Side-chain swaps in an 88-residue minibinder

The target was 2-amino-4-hydroxy-6-hydroxymethyldihydropteridine diphosphokinase from Actinomycetota, or possibly one domain of it.

Target sequence: MSAPRRAYLGLGSNEGDRLVLLQDAIDGLGATPGVKVADVSPVYETEPVGGPPQGEYLNAVVAVDTTLSPRDLLDVAKRLEGDAGRDPAGERWGPRPLDIDIVLVGHELVNEPDLVVPHERLFERHFVLAPLADLDPALAVVPRGGWRGVERTTLLLSLPATQ

Starting binder sequence: MKNLLEKLDKFYKELSKDYPDVAESEDFKKVYEKLSKLFEAGPDPEAAVDVFADFIDSTSLRVILYTILRSVLPPEELKKFAEKVNNQ

Backbone model:
């Protein structure tokens, strides 16, 4: 078996109980064979591109140790996104309110239409860079004047209880 | 691929305009200088892999390098680069 590699996943939610949805994603990742959640960043509130002027997203980054390929991680992410849009009682809710992005997977380089790793235009996306830098400052260059369009919150996320 | 220096210069100018803090960072300067010298000697995807290996221990440098290469290399050359790196 291959040794696990460090990966980073971006989490975002802009509808519903946003913090619960982020925590459910973290718990779902921890329940995935071949994935262990190693750390979770502070939570940021960000302004959506092209949306209202007030912040609507909560964003965080999760560090995982994984034996999965980038493609397999994407499949997990898509499943968890789908679960977040589903009523447990079997009725469908509206749009899926959870986004999970693959940011980094070890040293992997992937350039496919539906999967780009490292994340496309990462250096522009402060809602990923700010929480990523909190997990490891060597992973991002902090711009002069600080992060823009994001505000660190006092909201907390937890490692999964079991993995 | 004799226009790689021109594409690299264009990338730098756009980055400097839109994201000056990144363009002025030591990490970006290191990657940019190595790629500039490499492309001056002639386009060589194998030599770009060697530059990537020099930065293997710095995620920031690797992200910058790959972002530049994605912007300046043709897709088939980028795929060859990614395959070689991923087999390291």
């Amino acid at each position: 078996m291959s040794a696990p590699r460090r990966a980073y996943l971006g989490l975002g939610s802009n509808e519903g109980d946003r913090l619960v949805l982020l925590q459910d994603a973290i718990d779902g990742l921890g329940a995935t064979p071949g994935v262990k959640v190693a750390d979770v960043s502070p939570v940021y509130e960000t302004e959506p591109v092209g949306g209202p002027p007030q912040g609507e997203y909560l964003n965080a980054v999760v560090a995982v140790d994984t034996t999965l390929s980038p493609r397999d991680l994407l499949d997990v992410a898509k499943r968890l996104e789908g679960d977040a849009g589903r009523d447990p009682a079997g009725e469908r809710w509206g749009p899926r309110p959870l986004d999970i992005d693959i940011v980094l997977v070890g040293h992997e380089l992937v350039n496919e239409p539906d999967l780009v790793v490292p994340h496309e235009r990462l250096f522009e996306r402060h809602f990923v860079l700010a929480p990523l830098a909190d997990l490891d400052p060597a992973l991002a260059v902090v711009p002069r004047g600080g992060w823009r369009g994001v505000e660190r919150t006092t909201l907390l996320l937890s490692l999964p209880a079991t993995q | 691929m004799k226009n790689l220096l021109e594409k690299l210069d264009k990338f730098y100018k756009e980055l400097s305009k839109d994201y000056p803090d990144v363009a002025e960072s030591e990490d970006f300067k290191k990657v940019y200088e190595k790629l500039s010298k490499l492309f001056e000697a002639g386009p060589d995807p194998e030599a770009a892999v060697d530059v990537f290996a020099d930065f293997i221990d710095s995620t920031s440098l690797r992200v910058i390098l790959y972002t530049i290469l994605r912007s300046v290399l043709p897709p088939e050359e980028l795929k060859k680069f990614a395959e070689k790196v991923n087999n390291q």

Every structure and binding outcome described here was predicted by computation, and none was measured.

Step 1. For this binder, Arg70Tyr in helix 5 was predicted to be binding-neutral. The arginine had only grazed the target's Asn111, Val116 and Glu120. Tyrosine packed against these and against Leu109, Val117 and Pro118, and hydrogen-bonded to the target backbone. However, the binder's Thr59, Val63 and Val85 each lost hydrophobic packing, which may have offset the gain. The starting design remained the reference, the best design so far, on which the next swap was made.

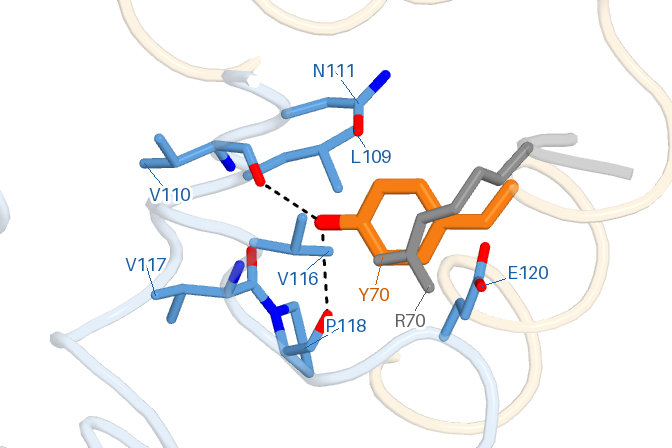
Arg70Tyr is shown with the old side chain in gray, the new one in orange and target residues, including Leu109, Asn111, Val116 and Pro118, in blue. Each close-up shows one of several predicted models, with close polar atoms joined by dashes; only those that persist from model to model count as bonds in the text.

Step 2. According to the structural model, Arg62Glu in helix 5 and Ala82Val in helix 6 together increased binding to the target. Arg62 had rested against the target's His107, and glutamate kept that contact while adding a hydrogen bond, for which a carboxylate is well suited. Valine offered a larger hydrophobic group to the target's Leu109, where alanine had already packed. Elsewhere, the binder's Ser16 and Lys17 gained backbone hydrogen bonds to target Arg144, although some packing was lost. Neither swap could be credited alone, and both entered the new reference.

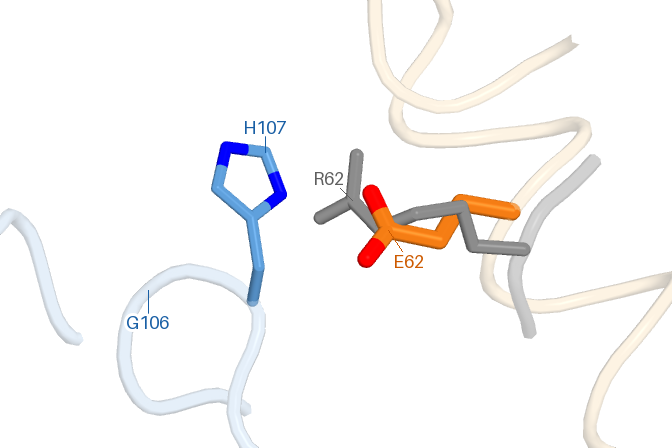
Arg62Glu is shown beside Gly106 and His107 of the target.

Step 3. Given Glu14Lys in helix 1, the variant was expected to surpass the reference in binding the target. Neither residue made steady contact with the target, so the contacts did not explain the gain. Reversing the charge might have improved long-range attraction to this acidic target, or altered the binder's own helix. Lys14 was carried forward.

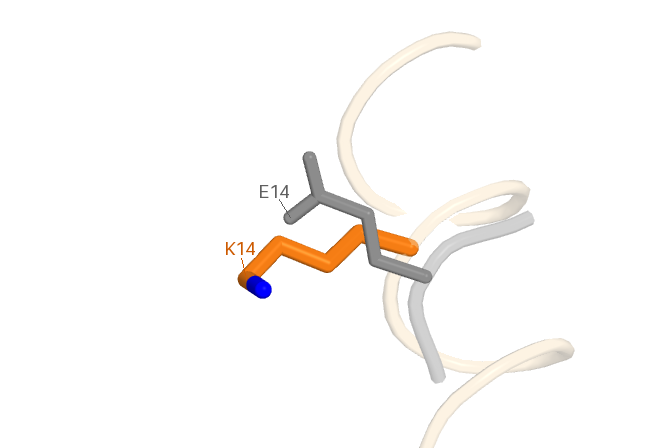
Glu14Lys is shown, with no target residue near enough to draw.

Step 4. Ser16Trp, also in helix 1, was predicted to hinder binding. Ser16 had taken part in a backbone hydrogen bond with the target's Arg144, whereas tryptophan made no lasting contact. A bulky side chain can disturb even a backbone interaction by shifting the main chain, and this may have happened here. Serine was retained.

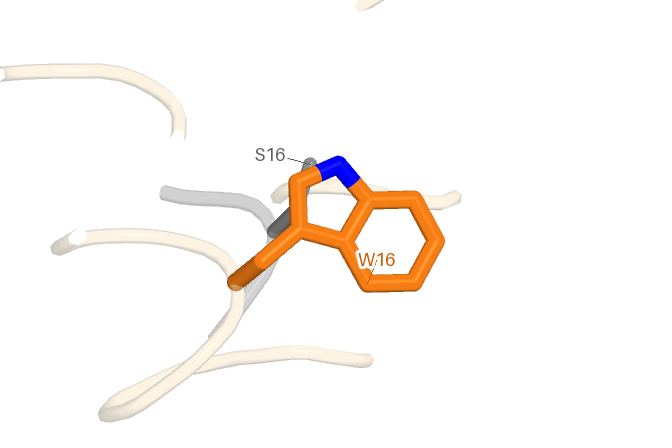
Ser16Trp is shown, with no target residue within drawing range.

Step 5. In the structural model, Tyr66Phe in helix 5 left binding essentially unaffected. Both rings packed against the target's Leu109, Val117 and Pro118, but removing the hydroxyl eliminated a hydrogen bond to the backbone of target Val110. That bond apparently contributed little overall, perhaps because a hydroxyl must give up bonds to water to form it. The reference kept Tyr66.

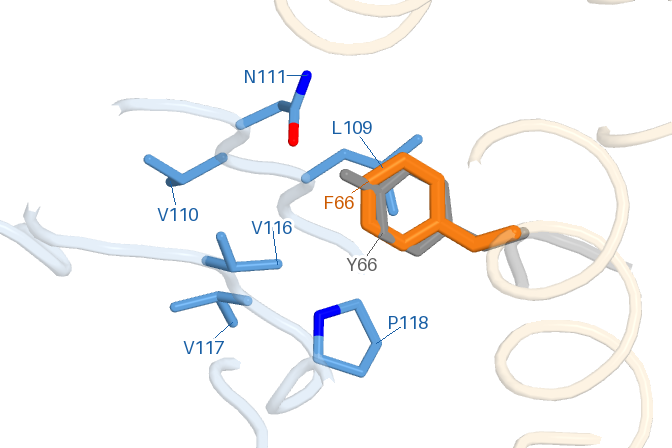
Tyr66Phe is shown among target residues including Leu109, Val110, Val117 and Pro118.

Step 6. With Leu78Lys in helix 6, the variant was expected to fall far short of the reference in binding. Leucine had scarcely touched the target's Asn111, and lysine packed against it. Far from the swap, however, the binder's Ser16 and Lys17 lost their bonds to target Arg144, and its Tyr19 lost contact with target Leu129. These distant changes suggested that leucine helped to hold the binder's helices in position, a role poorly suited to a charged side chain. The swap was discarded.

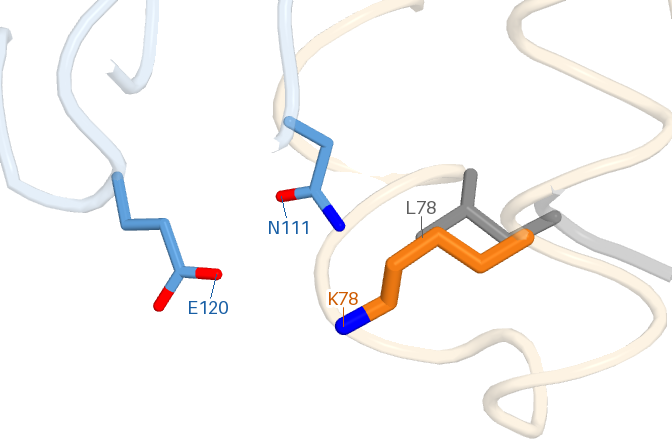
Leu78Lys is shown with Asn111 and Glu120 of the target.

Step 7. For this binder, Thr67Leu in helix 5 was predicted to help binding. Threonine had packed against the target's Phe123, and leucine maintained that contact while also reaching target Glu120. The longer, nonpolar side chain probably covered the aromatic ring better, and leucine is also more favorable in a helix than threonine. This variant became the reference.

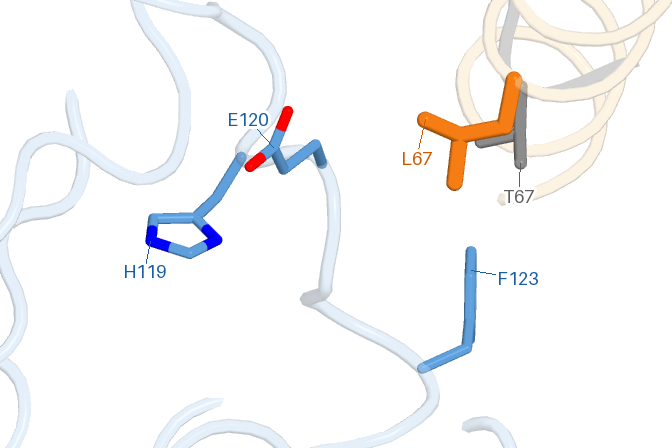
Thr67Leu is shown facing the target's His119, Glu120 and Phe123.

Step 8. According to the structural model, Leu78Pro in helix 6 greatly decreased binding. Leucine had made only a glancing contact with the target's Asn111, yet with proline the binder could not be placed on the target with any confidence. Proline lacks the amide hydrogen needed for helical hydrogen bonding, so it may have distorted the helix as well as removing leucine's support. Leu78 stayed.

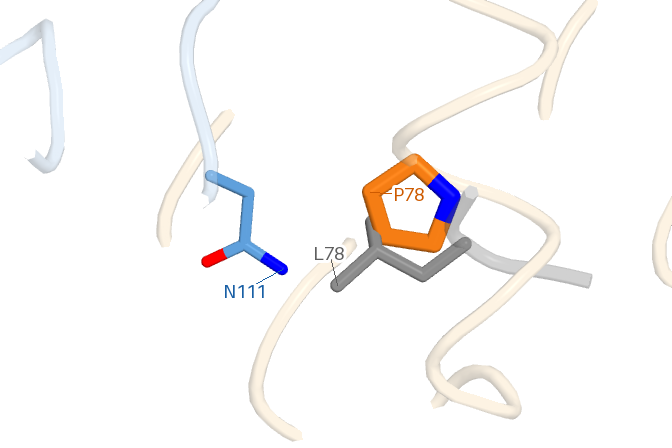
Leu78Pro is shown near the target's Asn111, with the variant laid onto the earlier design's pose.

Step 9. Given Tyr66Lys in helix 5, the variant was expected to roughly equal the reference in binding. Lysine gave up the tyrosine's contacts with target Leu109, Val110 and Val117, but kept Pro118, packed against His107 and hydrogen-bonded to the backbone of His107 and Glu108. An amino group on a flexible chain is a good partner for exposed backbone carbonyls, and these bonds may have compensated for the missing ring. The position evidently did not require an aromatic residue, but the reference was unchanged.

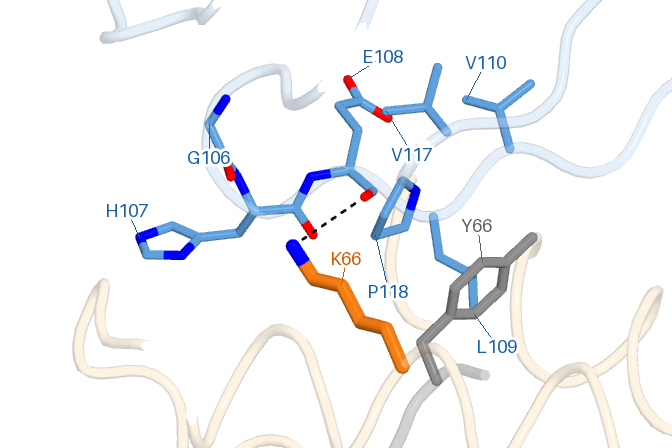
Tyr66Lys is shown with the target's Gly106 to Val110, Val117 and Pro118.

Step 10. The swap Phe81Trp in helix 6 was predicted to hinder binding. Phenylalanine had packed against the target's Leu109, while tryptophan formed no stable contact with the target. The larger indole probably could not occupy the same space, and a new contact between the binder's Tyr66 and target Val116 did not make up the loss. Phe81 was kept.

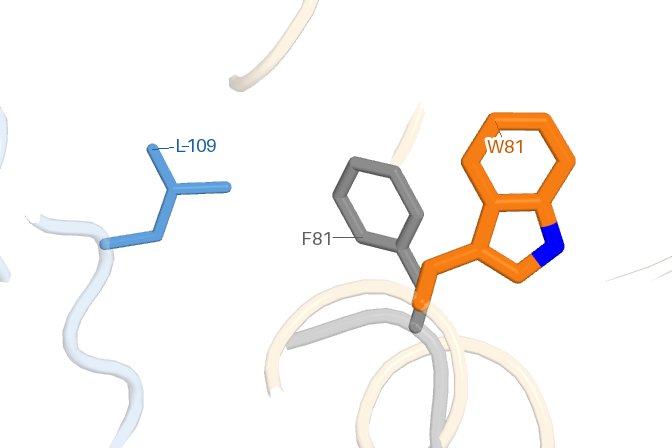
Phe81Trp is shown beside Leu109 of the target.

Step 11. In the structural model, Ser60Ile in helix 5 increased binding to the target. Serine had lain at the edge of the target's Ala138, Leu139 and Val141, hardly touching them. Isoleucine packed against Leu139 and Val141. Covering this nonpolar patch with a branched hydrocarbon in place of a small polar group was the likely source of the gain. Ile60 joined the reference.

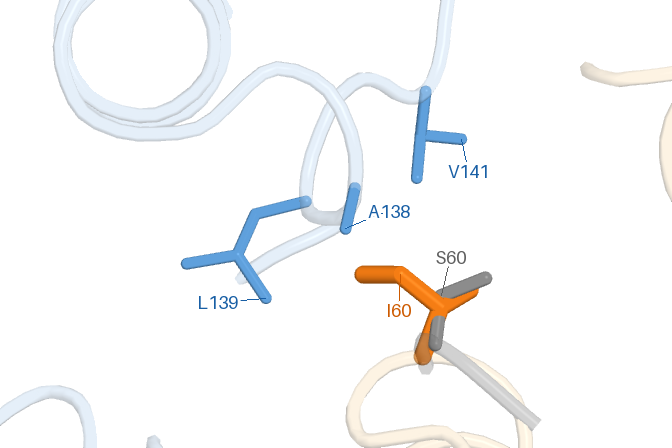
Ser60Ile is shown with the target's Ala138, Leu139 and Val141.

Step 12. With Ile56Val, in the loop before helix 5, the variant was expected to bind about as well as the reference. Isoleucine had packed against the target's His107, which the shorter valine only brushed. The binder's Leu67 also lost its contact with target Glu120. Neither contact appeared to contribute much, and Ile56 remained in place.

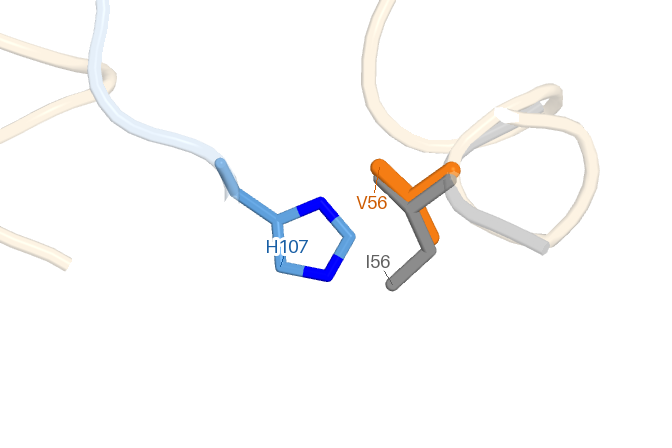
Ile56Val is shown next to His107 of the target.

Step 13. For this binder, Asn86Thr near the end of helix 6 was predicted to hinder binding. Asparagine had hydrogen-bonded to the backbone of the target's Leu109, whereas threonine made only faint contact with that residue. Both side chains are polar, but the threonine hydroxyl sits closer to the main chain and probably lacked the reach of the amide. The swap was dropped.

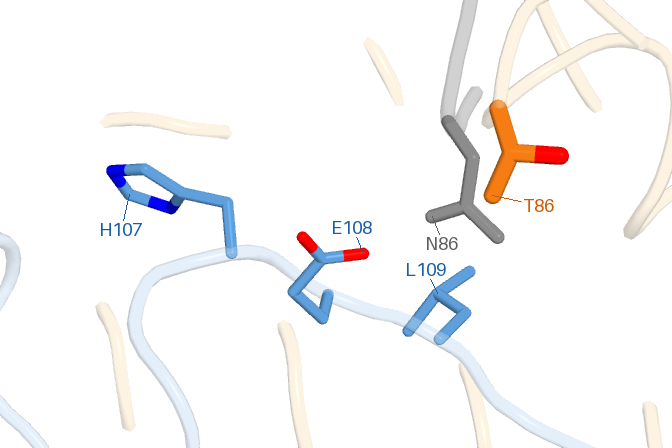
Asn86Thr is shown with the target's His107, Glu108 and Leu109.

Step 14. According to the structural model, Ile60Val in helix 5 left binding virtually unaffected. Valine packed against the target's Leu139 and Val141, just as isoleucine had. Together with the result for serine, this suggested that a branched, nonpolar side chain mattered more here than its exact length. The reference retained isoleucine.

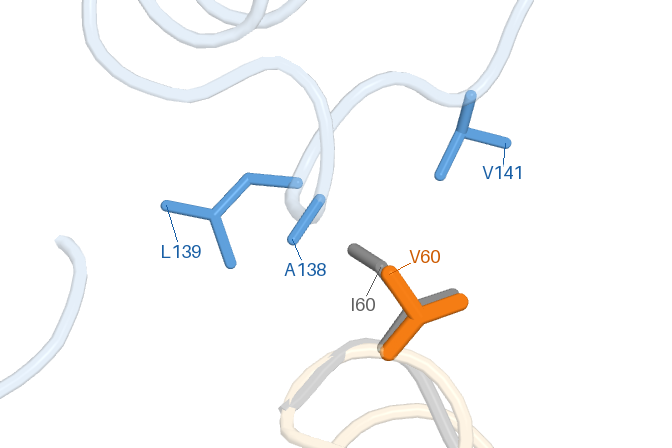
Ile60Val is shown against Ala138, Leu139 and Val141 of the target.

Step 15. Given Pro20Ser in helix 2 and Leu78Tyr in helix 6, the variant was expected to fall well below the reference in binding, by a large margin. Serine lost most of the proline's packing against target Arg144, while tyrosine pressed more closely than leucine on target Asn111. Despite gains elsewhere, the binder's Phe52 and Val63 lost contact with target Leu109 and Phe123, respectively. The effects of the two swaps could not be separated, although the result agreed with the earlier sensitivity of position 78. Neither was kept.

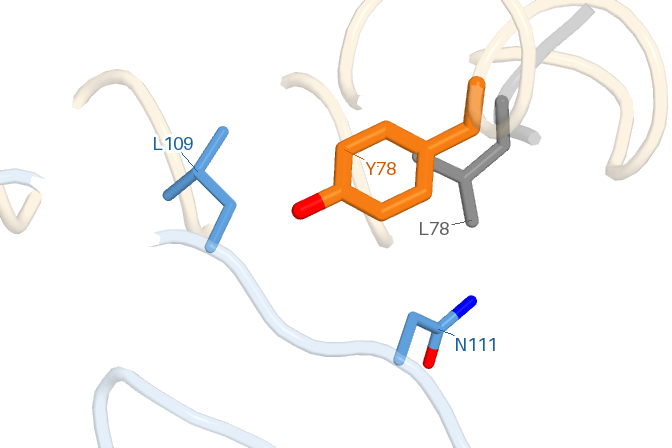
Leu78Tyr is shown near the target's Leu109 and Asn111.

Step 16. Tyr19Pro, in the loop between helices 1 and 2, was predicted to hinder binding severely. Tyrosine had packed among the target's Phe123, Leu129, Val141, Val142 and Pro143 and hydrogen-bonded to the backbone of Phe123. Proline held none of these contacts. The binder's Ser16, Lys17 and Asp18 also lost their backbone bonds to target Arg144, and its Pro20 shifted onto target Phe123, Glu124 and His126. The tyrosine therefore seemed to anchor the whole segment, although proline's rigid backbone may have added to the disruption. Tyr19 was retained.

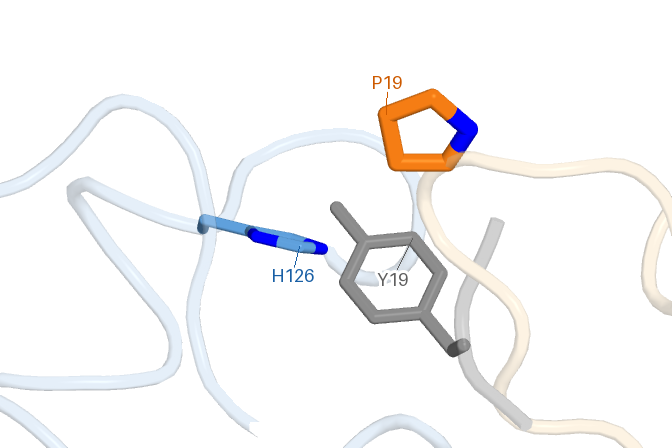
Tyr19Pro is shown near the target's His126, with the old binder laid onto the new pose.

Step 17. In the structural model, Val63Ile and Arg70Asn, both in helix 5, together decreased binding sharply. Isoleucine kept the valine's contacts with target Pro118 and Phe123 and added Leu104 and Leu122. In this reference, Arg70 had packed against target Val116, hydrogen-bonded to Asn111 and formed a salt bridge with Glu120, all of which the short, neutral asparagine lost. The binder's Tyr66 also lost contacts. Reduced reach at position 70 was a plausible cause, since the large but uncharged tyrosine had been tolerated earlier, but crowding by Ile63 could not be excluded. Both swaps were discarded.

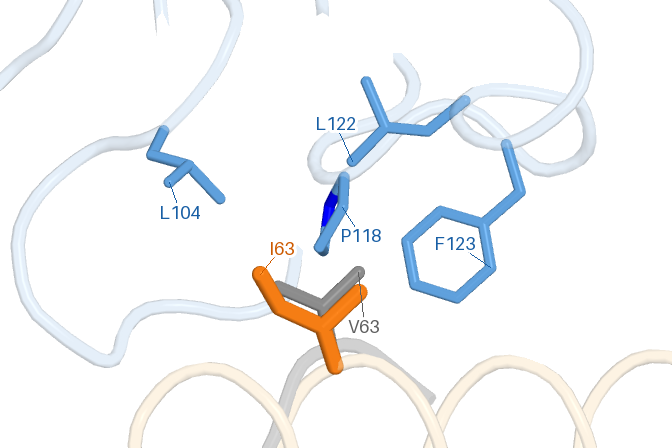
Val63Ile is shown among the target's Leu104, Pro118, Leu122 and Phe123.

Step 18. With Leu67Met in helix 5, the variant was expected to match the reference in binding. Methionine preserved the packing against target Phe123 but not against Glu120. This suggested that leucine's advantage over threonine owed more to a long, nonpolar, helix-favoring side chain beside Phe123 than to the Glu120 contact. Leu67 stayed.

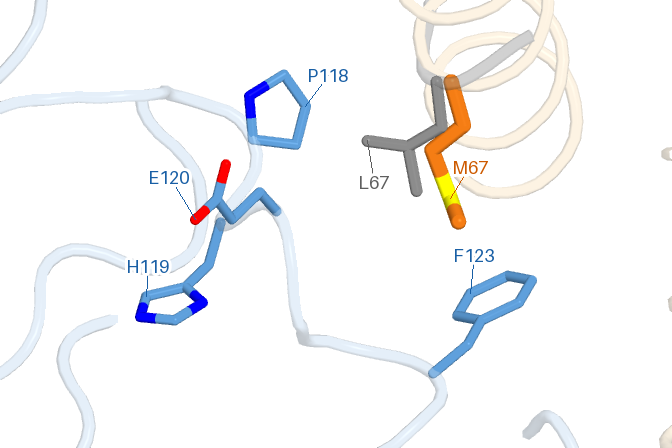
Leu67Met is shown with the target's Pro118, His119, Glu120 and Phe123.

The best design overall was the reference established in step 11, which carried Glu14Lys, Ser60Ile, Arg62Glu, Thr67Leu and Ala82Val. It was predicted to bind far better than the starting design, and its interface was modelled with confidence.

Final binder sequence: MKNLLEKLDKFYKKLSKDYPDVAESEDFKKVYEKLSKLFEAGPDPEAAVDVFADFIDSTILEVILYLILRSVLPPEELKKFVEKVNNQ

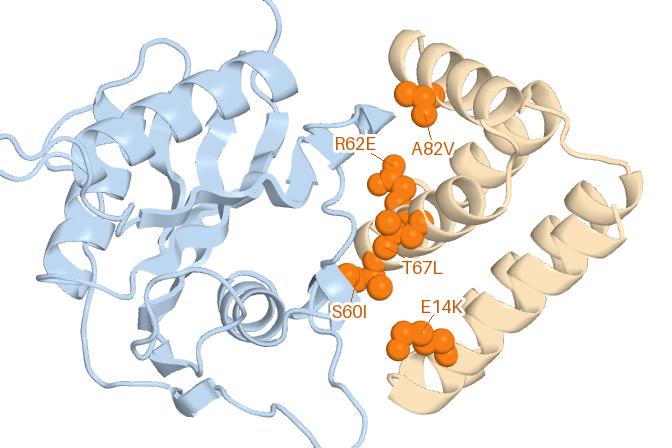
The whole final complex is shown with the target in pale blue, the binder in pale orange and side chains that differ from the start as orange spheres.

For this target, the predictions favored well-fitted hydrophobic contacts supported by hydrogen bonds to the backbone. The binder's Tyr19 appeared to be an anchor between target Phe123 and Val141 to Pro143, with binder residues 16 to 18 bonded to target Arg144. Along binder helix 5, the preferred residues were isoleucine or valine at position 60, against target Leu139 and Val141, and leucine or methionine at 67, against target Phe123. The target's Leu109 was met by the binder's Phe52, Phe81 and Val82, and its backbone by the amide of Asn86. Glu62, facing target His107, was favored along with Val82, though only as a pair, and Lys14 was favored without any steady contact.

The predictions allowed more freedom at binder position 56, which accepted valine, and at 66, which accepted phenylalanine or lysine. Position 70 appeared to suit a large residue able to reach target Asn111, Val116 and Glu120. They disfavored tryptophan at 16 or 81, proline at 19, threonine at 86 and the pairing of Ile63 with Asn70. They also favored keeping Leu78, since every variant that replaced it was predicted to bind far worse, even though this leucine itself hardly touched the target.